The site on this target, RNA polymerase subunit sigma-24 from Candidatus Portnoybacteria, asks a binder to handle two kinds of chemistry. Its helices carry leucines, valines and isoleucines that favor burial, close to arginines whose charged tips need water or a polar partner. The binder is a 65-residue miniprotein that meets this surface with two helices. All structures and binding changes here are computational predictions, with no measurement to confirm them.

Target sequence: MDHQEFIKLYDENVTGIYRYILIRVSSKEAAQDLTSEVFLRTWEYIGQSMAARETAVSIQIKSPRAFFYRVAKNLVVDFYREKAKAPISLDELEVQIPDTENNPAERTSLALEMAPVQRALAGLKDDYRDVIIWHYLDDLSVPEIADVLGKSEGAVRVMLHRGLGSARQLIESGK

Starting binder: SGKFLSPEEEEEQEEEDKKLTPLFDRYFVKGIPTDDPDEIAAIELYREPERWFSSYWRNDLGLDN

Here is the predicted structure of the unmutated complex.
Amino acid sequence: MDHQEFIKLYDENVTGIYRYILIRVSSKEAAQDLTSEVFLRTWEYIGQSMAARETAVSIQIKSPRAFFYRVAKNLVVDFYREKAKAPISLDELEVQIPDTENNPAERTSLALEMAPVQRALAGLKDDYRDVIIWHYLDDLSVPEIADVLGKSEGAVRVMLHRGLGSARQLIESGK
Amino acid sequence: SGKFLSPEEEEEQEEEDKKLTPLFDRYFVKGIPTDDPDEIAAIELYREPERWFSSYWRNDLGLDN
């Protein structure tokens, strides 16, 4: 029962979750690991809820997608908190550190191949970038996004408005 | 980048957002229409980038029907 329903939820969401995380962390290996962790944590949560006879059906009905994205956002925040503890100068000195041998050409090629939209998204505040990715790339509804963020639907629409306006300016300026 | 806001600019944006949030809740969530020209303009400004971005995004990614 629960394996088949979870596998269906996994199949329906894994691509969007991976896409969101990949855009945020810009590392295929990290994105794969964090994506796996999203689903492992969700599976563990569902198992605990079923043992308590609570809401396994409610999780399937009320918005498993919002739960996946909430976990994904938290993991991205944690990823950057860990990266901040590493020599954060890796981000600032990425070009300056001569240890780029692990795949400097791949990183450069990836950045050059990013769509102009993805580059504009990288220039936005984190929350604006998140709601645009979730809504337009991953097809989360505004109510679902409001659930992820704990905000009103109106507040989410304002965030979309602000983010889209900024993204459009970046794209249309051509800079 | 030149995209971060000064503290004063952030406060102005937050004040505008506080005005827009209840308008969007009334219009988009509750379905309450408006005759106020300023509110109509704000709604159109919201929809204009969304329409542009959705079409542009789909074309750029090859997602058009």

Every swap is in the binder, and residues numbered above 100 always belong to the target. The starting binder is the first lead.

## Round 1: positions 21 and 49

Thr21→Glu/Pro49→Gly is predicted to be strongly beneficial and becomes the current lead. On helix 1, Glu21 keeps threonine's packing against Gly154 and Ala155 and adds a hydrogen bond to Ser152, while Asp25 loses its bonds to Ser152 and the Gly154 backbone. On helix 2, Gly49 hardly reaches Leu164, which proline rested on. Removing proline may relieve helix strain, but the two contributions can't be separated.

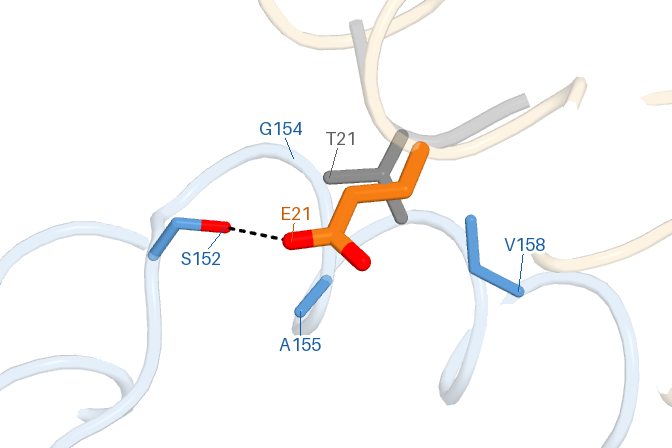
Thr21→Glu beside target Ser152, Gly154 and Ala155, with the old side chain gray, the new one orange and the target's residues blue. These views use one predicted model apiece and draw its polar contacts as dashes; the text goes by what most predictions agree on, which may be fewer bonds.

## Round 2: positions 17 and 28

Asp17→Ser/Phe28→Glu is predicted to be strongly deleterious, so the lead stands. Asp17 packed on Val158 and formed a salt bridge with Arg162, whereas serine offers only a hydrogen bond to that arginine. Glu28 still lies against Arg157 but forms no salt bridge, and the binder shifts position. Losing either the charge pair or the aromatic face could be responsible.

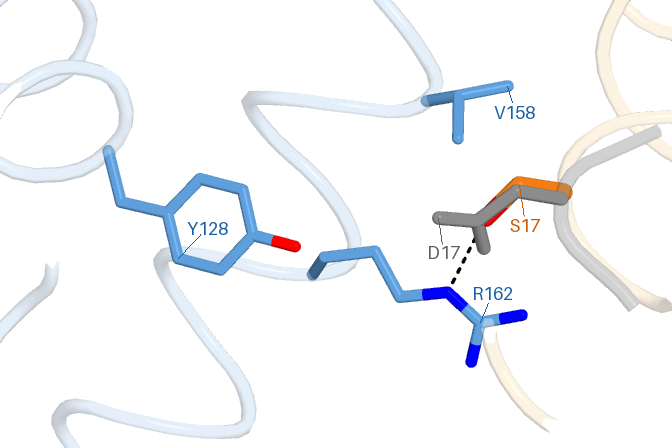
Asp17→Ser near target Tyr128, Val158 and Arg162.

## Round 3: positions 21 and 50

The prediction for Glu21→Tyr/Glu50→Met is also strongly deleterious. Tyr21 gives up the Ser152 hydrogen bond and sits on Ala155 and Val158. Met50 bonds to Tyr136 through backbone and packs on Tyr136, Leu160 and Leu164. Despite this extra nonpolar contact, the binder moves and Trp57 leaves Leu121 and Ile171, suggesting that the new side chains fit at the expense of packing elsewhere.

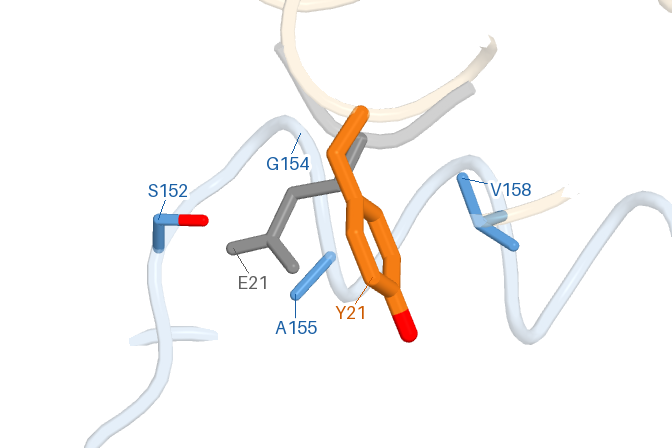
Glu21→Tyr with target Ser152, Gly154, Ala155 and Val158.

## Round 4: positions 13 and 53

Gln13→Ile/Phe53→Val is predicted to be neutral and isn't kept. Isoleucine stays against Arg162 but cannot make glutamine's hydrogen bond to Tyr128. The shorter Val53 retains Tyr136 and Leu164 while losing Ile132, and Glu50 drops its bond to Tyr136. These lost contacts appear dispensable in this setting.

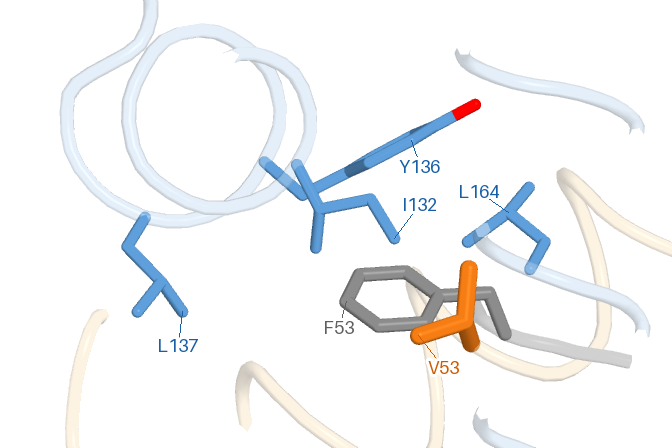
Phe53→Val among target Ile132, Tyr136, Leu137 and Leu164.

## Round 5: positions 25 and 52

Asp25→Glu/Trp52→Asp comes out neutral in the prediction, leaving the lead unchanged. The longer Glu25 reaches the Gly154 backbone with a hydrogen bond. Asp52 replaces tryptophan's packing on Ala167 and Arg168 with a salt bridge to Arg168. Arginine can accept either an aromatic neighbor or an acid, so this may be a roughly even trade.

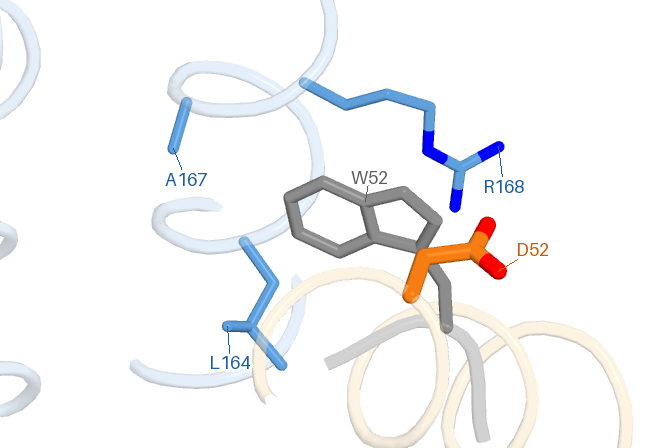
Trp52→Asp near target Leu164, Ala167 and Arg168.

## Round 6: positions 45 and 63

No real change is predicted for Leu45→Phe/Leu63→Phe, and neither swap is retained. Phe45 on helix 2 packs against His161, which leucine only grazed. Phe63, in the terminal loop, touches Leu137 just as leucine did. Extra aromatic bulk seems to buy little at these positions.

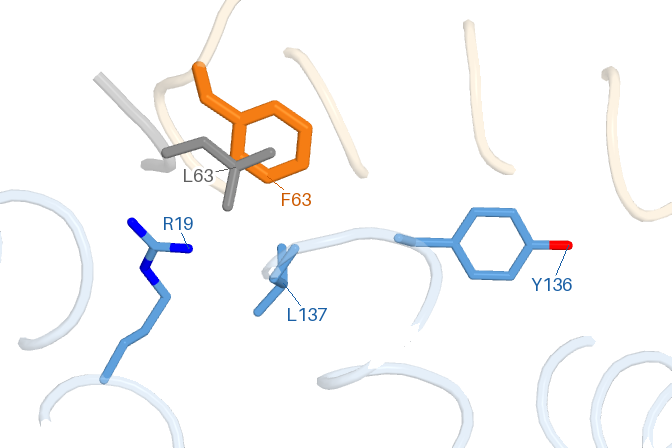
Leu63→Phe near the target's Arg19, Tyr136 and Leu137.

## Round 7: positions 20, 46 and 53

Leu20→Met/Tyr46→Lys/Phe53→Val is predicted to be strongly deleterious. The model finds no reliable placement for the binder, so there are no new contacts to read. Tyr46 had hydrogen-bonded to Arg157 and packed against it and His161; lysine would put positive charge there instead. Since Val53 was tolerated in round 4, suspicion falls on the other swaps or on the combination.

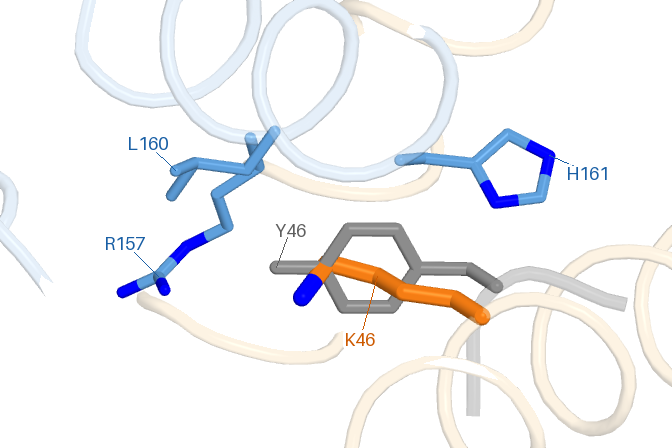
Tyr46→Lys with target Arg157, Leu160 and His161.

## Round 8: positions 24 and 58

For Phe24→Met/Arg58→Glu, the predicted effect is neutral and the lead stays. Met24 keeps Arg157 and picks up Gly154, giving up the ring's contacts with Val158 and His161. Arg58 only brushed Tyr136, and Glu58 has no persistent partner. A flexible hydrophobic chain can apparently stand in for the ring at 24.

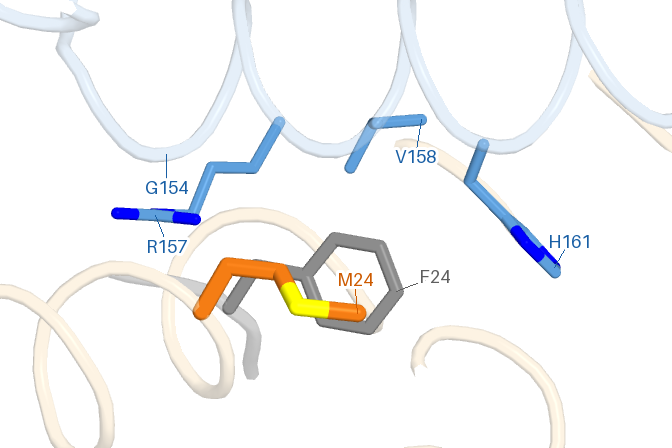
Phe24→Met against target Gly154, Arg157, Val158 and His161.

## Round 9: positions 3 and 28

Lys3→Phe/Phe28→Asp is predicted to be strongly deleterious. Phe3, in the opening loop, gains packing on Leu170, but Asp28 scarcely reaches Arg157. The Glu21–Ser152 and Tyr46–Arg157 hydrogen bonds also disappear, as does Val29's contact with Glu153. As in round 2, an acid at 28 forms no salt bridge, hinting that Arg157 is better served by a ring here.

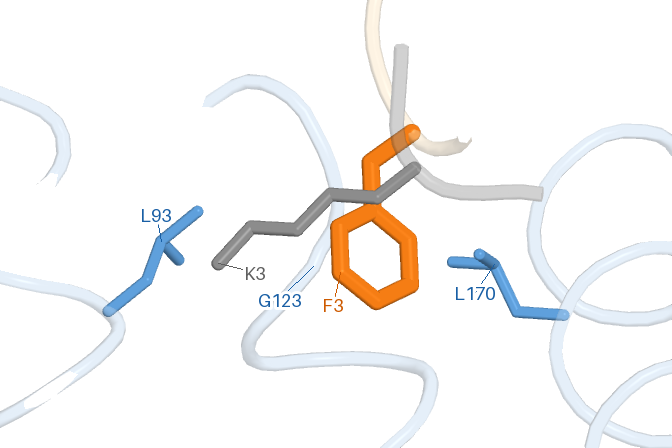
Lys3→Phe near the target's Leu93, Gly123 and Leu170.

## Round 10: positions 16 and 20

Glu16→Arg/Leu20→Tyr is predicted to be deleterious. Glu16 formed a salt bridge with Arg162, while Arg16 finds no lasting partner and may be repelled by it. Tyr20 packs on His161, where leucine made only glancing contact. The charge reversal is a plausible cause, though the larger ring could also contribute.

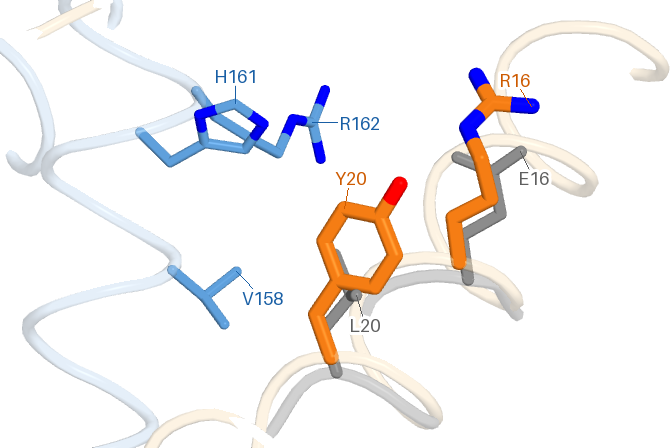
Glu16→Arg/Leu20→Tyr near target Val158, His161 and Arg162.

## Round 11: positions 13 and 24

A strongly deleterious effect is predicted for Gln13→Tyr/Phe24→Trp. Tyr13 loses the Tyr128 hydrogen bond and most of the contact with Arg162. Trp24 keeps Arg157 and Val158 but trades His161 for Gly154. Both positions tolerated smaller replacements earlier, so bulk may be the problem, although the contacts alone don't explain so large a drop.

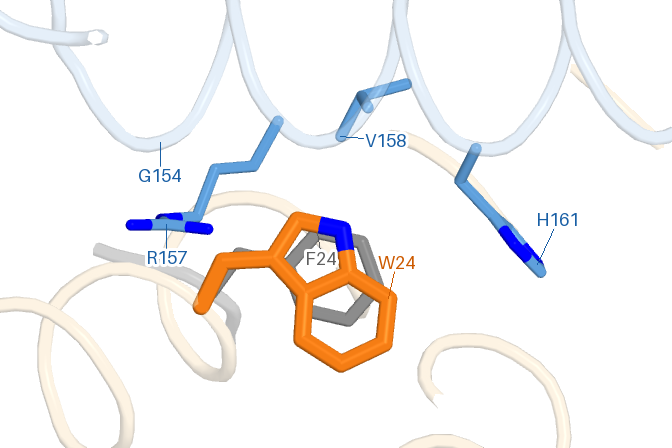
Phe24→Trp beside target Gly154, Arg157, Val158 and His161.

## Round 12: positions 17 and 28

Asp17→Glu/Phe28→Val is predicted to be strongly deleterious too. Glu17 keeps the charge and the Val158 contact, yet bonds to Tyr128 instead of pairing with Arg162. Val28 still touches Arg157, with a smaller surface than the ring offered. Side-chain length and shape may therefore matter even when charge and hydrophobic character are preserved.

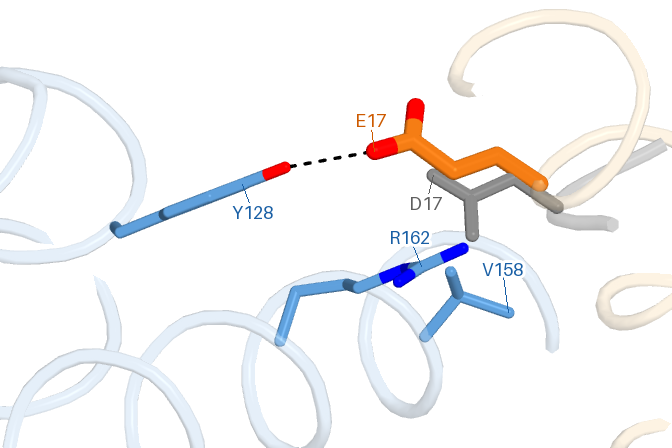
Asp17→Glu with target Tyr128, Val158 and Arg162.

## Round 13: positions 21, 52 and 57

Glu21→Arg/Trp52→Tyr/Trp57→Leu is predicted to be beneficial, and all three swaps enter the lead. Arg21 packs on Gly154 and Ala155 without the Ser152 bond, so that bond and the negative charge look optional. Tyr52 lies against Arg168, Ile171 and Glu172. Leu57 contacts Leu137 in place of tryptophan's Val117, Leu121, Ala167 and Ile171, while Phe53 now reaches Leu121. The smaller residue may let helix 2 settle differently, but no swap can be credited alone.

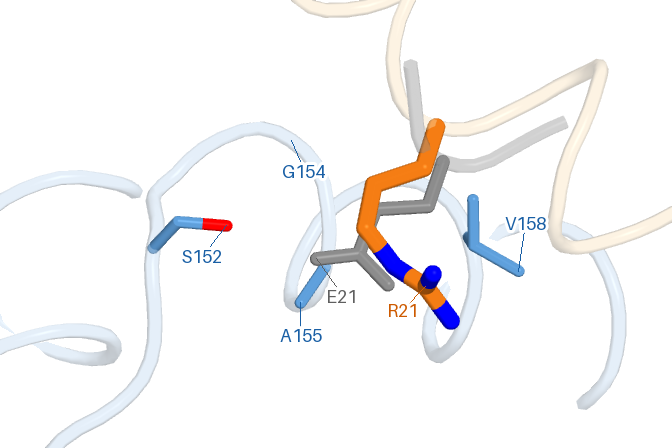
Glu21→Arg beside target Ser152, Gly154, Ala155 and Val158.

## Round 14: positions 20 and 21

Against the updated lead, Leu20→Ala/Arg21→Tyr is predicted to be strongly deleterious. No dependable binding arrangement emerges. Tyr21 also featured in round 3, so a rigid ring may fit poorly over Gly154 and Ala155. Leu20 only skimmed Val158, His161 and Arg162, but shortening it could weaken the binder's own packing.

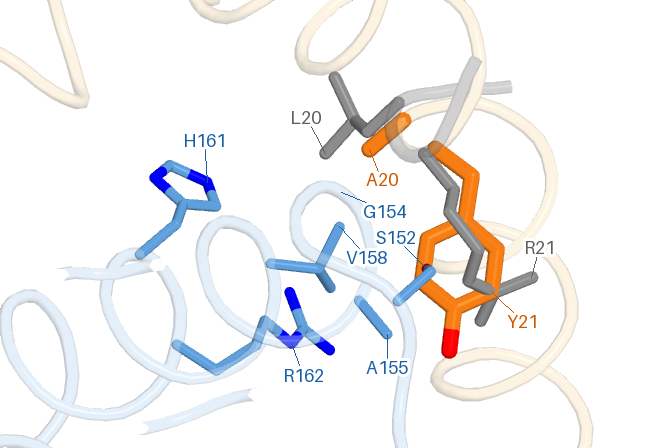
Leu20→Ala/Arg21→Tyr near target Gly154, Ala155, Val158, His161 and Arg162.

## Round 15: positions 49 and 53

With Gly49→Leu/Phe53→Met, the predicted change is strongly deleterious. Leu49 adds packing on Leu164, Gly165 and Arg168. Met53 keeps Leu164 and Ile171 and gains Ala167, but loses Leu121, Ile132 and Tyr136. Leucine may hold the helix away from the target where glycine allowed a close approach, or methionine may fill the hydrophobic patch less well.

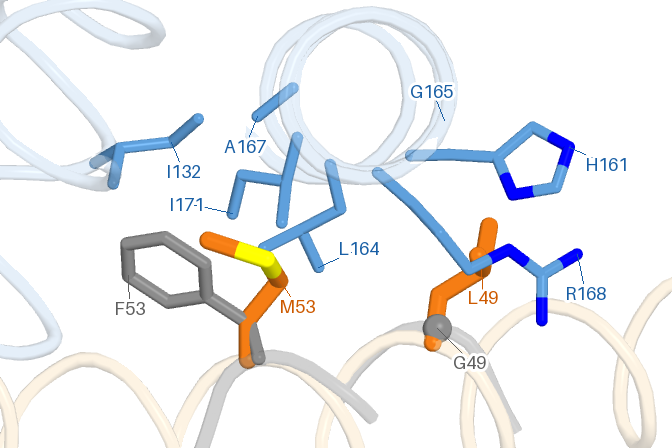
Gly49→Leu/Phe53→Met among target Ile132, Leu164, Gly165, Ala167, Arg168 and Ile171.

## Round 16: positions 52 and 54

Tyr52→Trp/Ser54→Arg is predicted to be beneficial and becomes the current lead. The restored Trp52 keeps Arg168 and Ile171 and exchanges Glu172 for Ala167. Arg54 reaches Tyr136, where serine had no stable contact, and Asp25 regains its bond to the Gly154 backbone. The broader ring and the longer side chain could each help by covering more target surface.

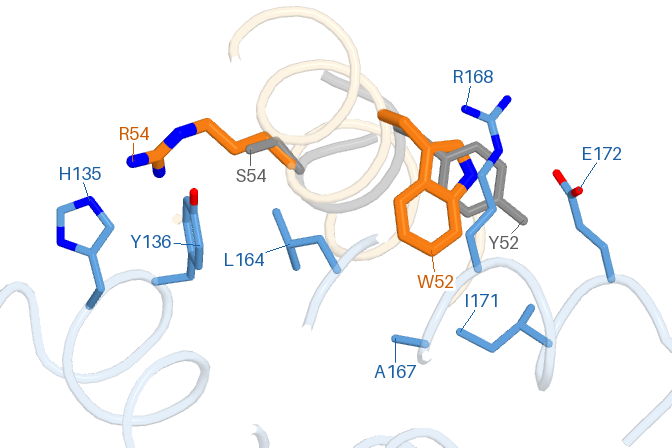
Tyr52→Trp/Ser54→Arg with target Tyr136, Ala167, Arg168, Ile171 and Glu172.

## Round 17: positions 57 and 61

Leu57→Phe/Leu61→Ala is predicted to be deleterious and is dropped. Phe57 touches Val117 instead of Leu137, and Ala61 loses leucine's packing on Pro116 and Val117. Phe53 also leaves Leu121, and Tyr56 leaves Ala120. The pair seems to loosen the hydrophobic packing along this end of helix 2.

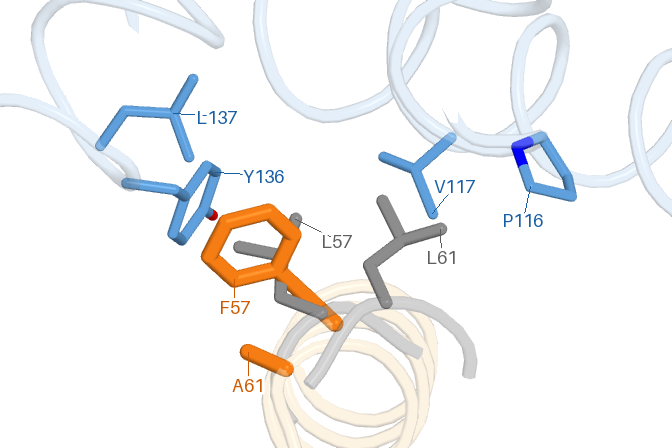
Leu57→Phe/Leu61→Ala near target Pro116, Val117, Tyr136 and Leu137.

## The resulting design

The best design overall is the round 16 lead, which differs from the start by Thr21→Arg/Pro49→Gly/Ser54→Arg/Trp57→Leu. Its predicted binding is much better than the starting binder's, and its interface is modelled with confidence.

Final binder: SGKFLSPEEEEEQEEEDKKLRPLFDRYFVKGIPTDDPDEIAAIELYREGERWFRSYLRNDLGLDN

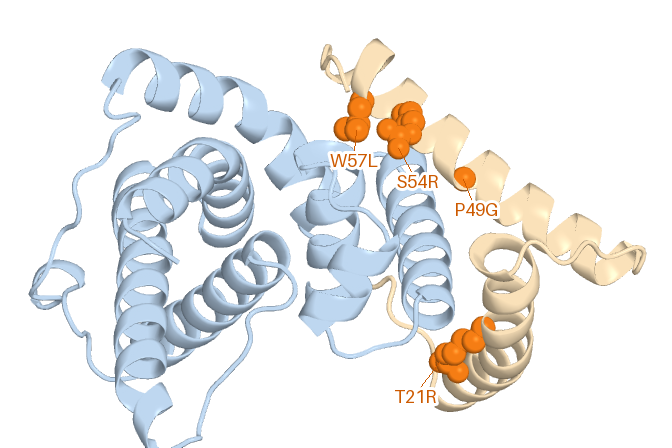
The whole final complex, with the target pale blue, the binder pale orange and side chains that differ from the start as orange spheres.

## What the predictions favor

These preferences are inferences, since every round changed several residues together. On helix 1, the predictions favor acids at 16 and 17, specifically Glu16 and Asp17, facing the target's Arg162. Around Arg157 and His161 they favor keeping the aromatic Phe28 and Tyr46, with phenylalanine or methionine at 24. Position 21 accepts a long, flexible side chain of either charge over Gly154 and Ala155, and Leu20 is best retained despite its faint contact.

On helix 2, they favor glycine at 49, Trp52 against Ala167, Arg168 and Ile171, and Arg54 against Tyr136. Phe53 covers Leu121, Ile132, Tyr136 and Leu164, although valine was tolerated in an earlier lead. Tyr56, Leu57 and Leu61 extend the hydrophobic face across Ala120, Leu137, Pro116 and Val117.

The changes to avoid are those found in designs with weaker predicted binding: positive charge at 16 or 46, replacement of Asp17 or Phe28, tyrosine at 21, larger rings at 13 and 24 together, leucine at 49 with methionine at 53, and phenylalanine at 57 with alanine at 61. Added contact is a poor guide by itself, so judge each swap by whether the surrounding salt bridges and packing survive it.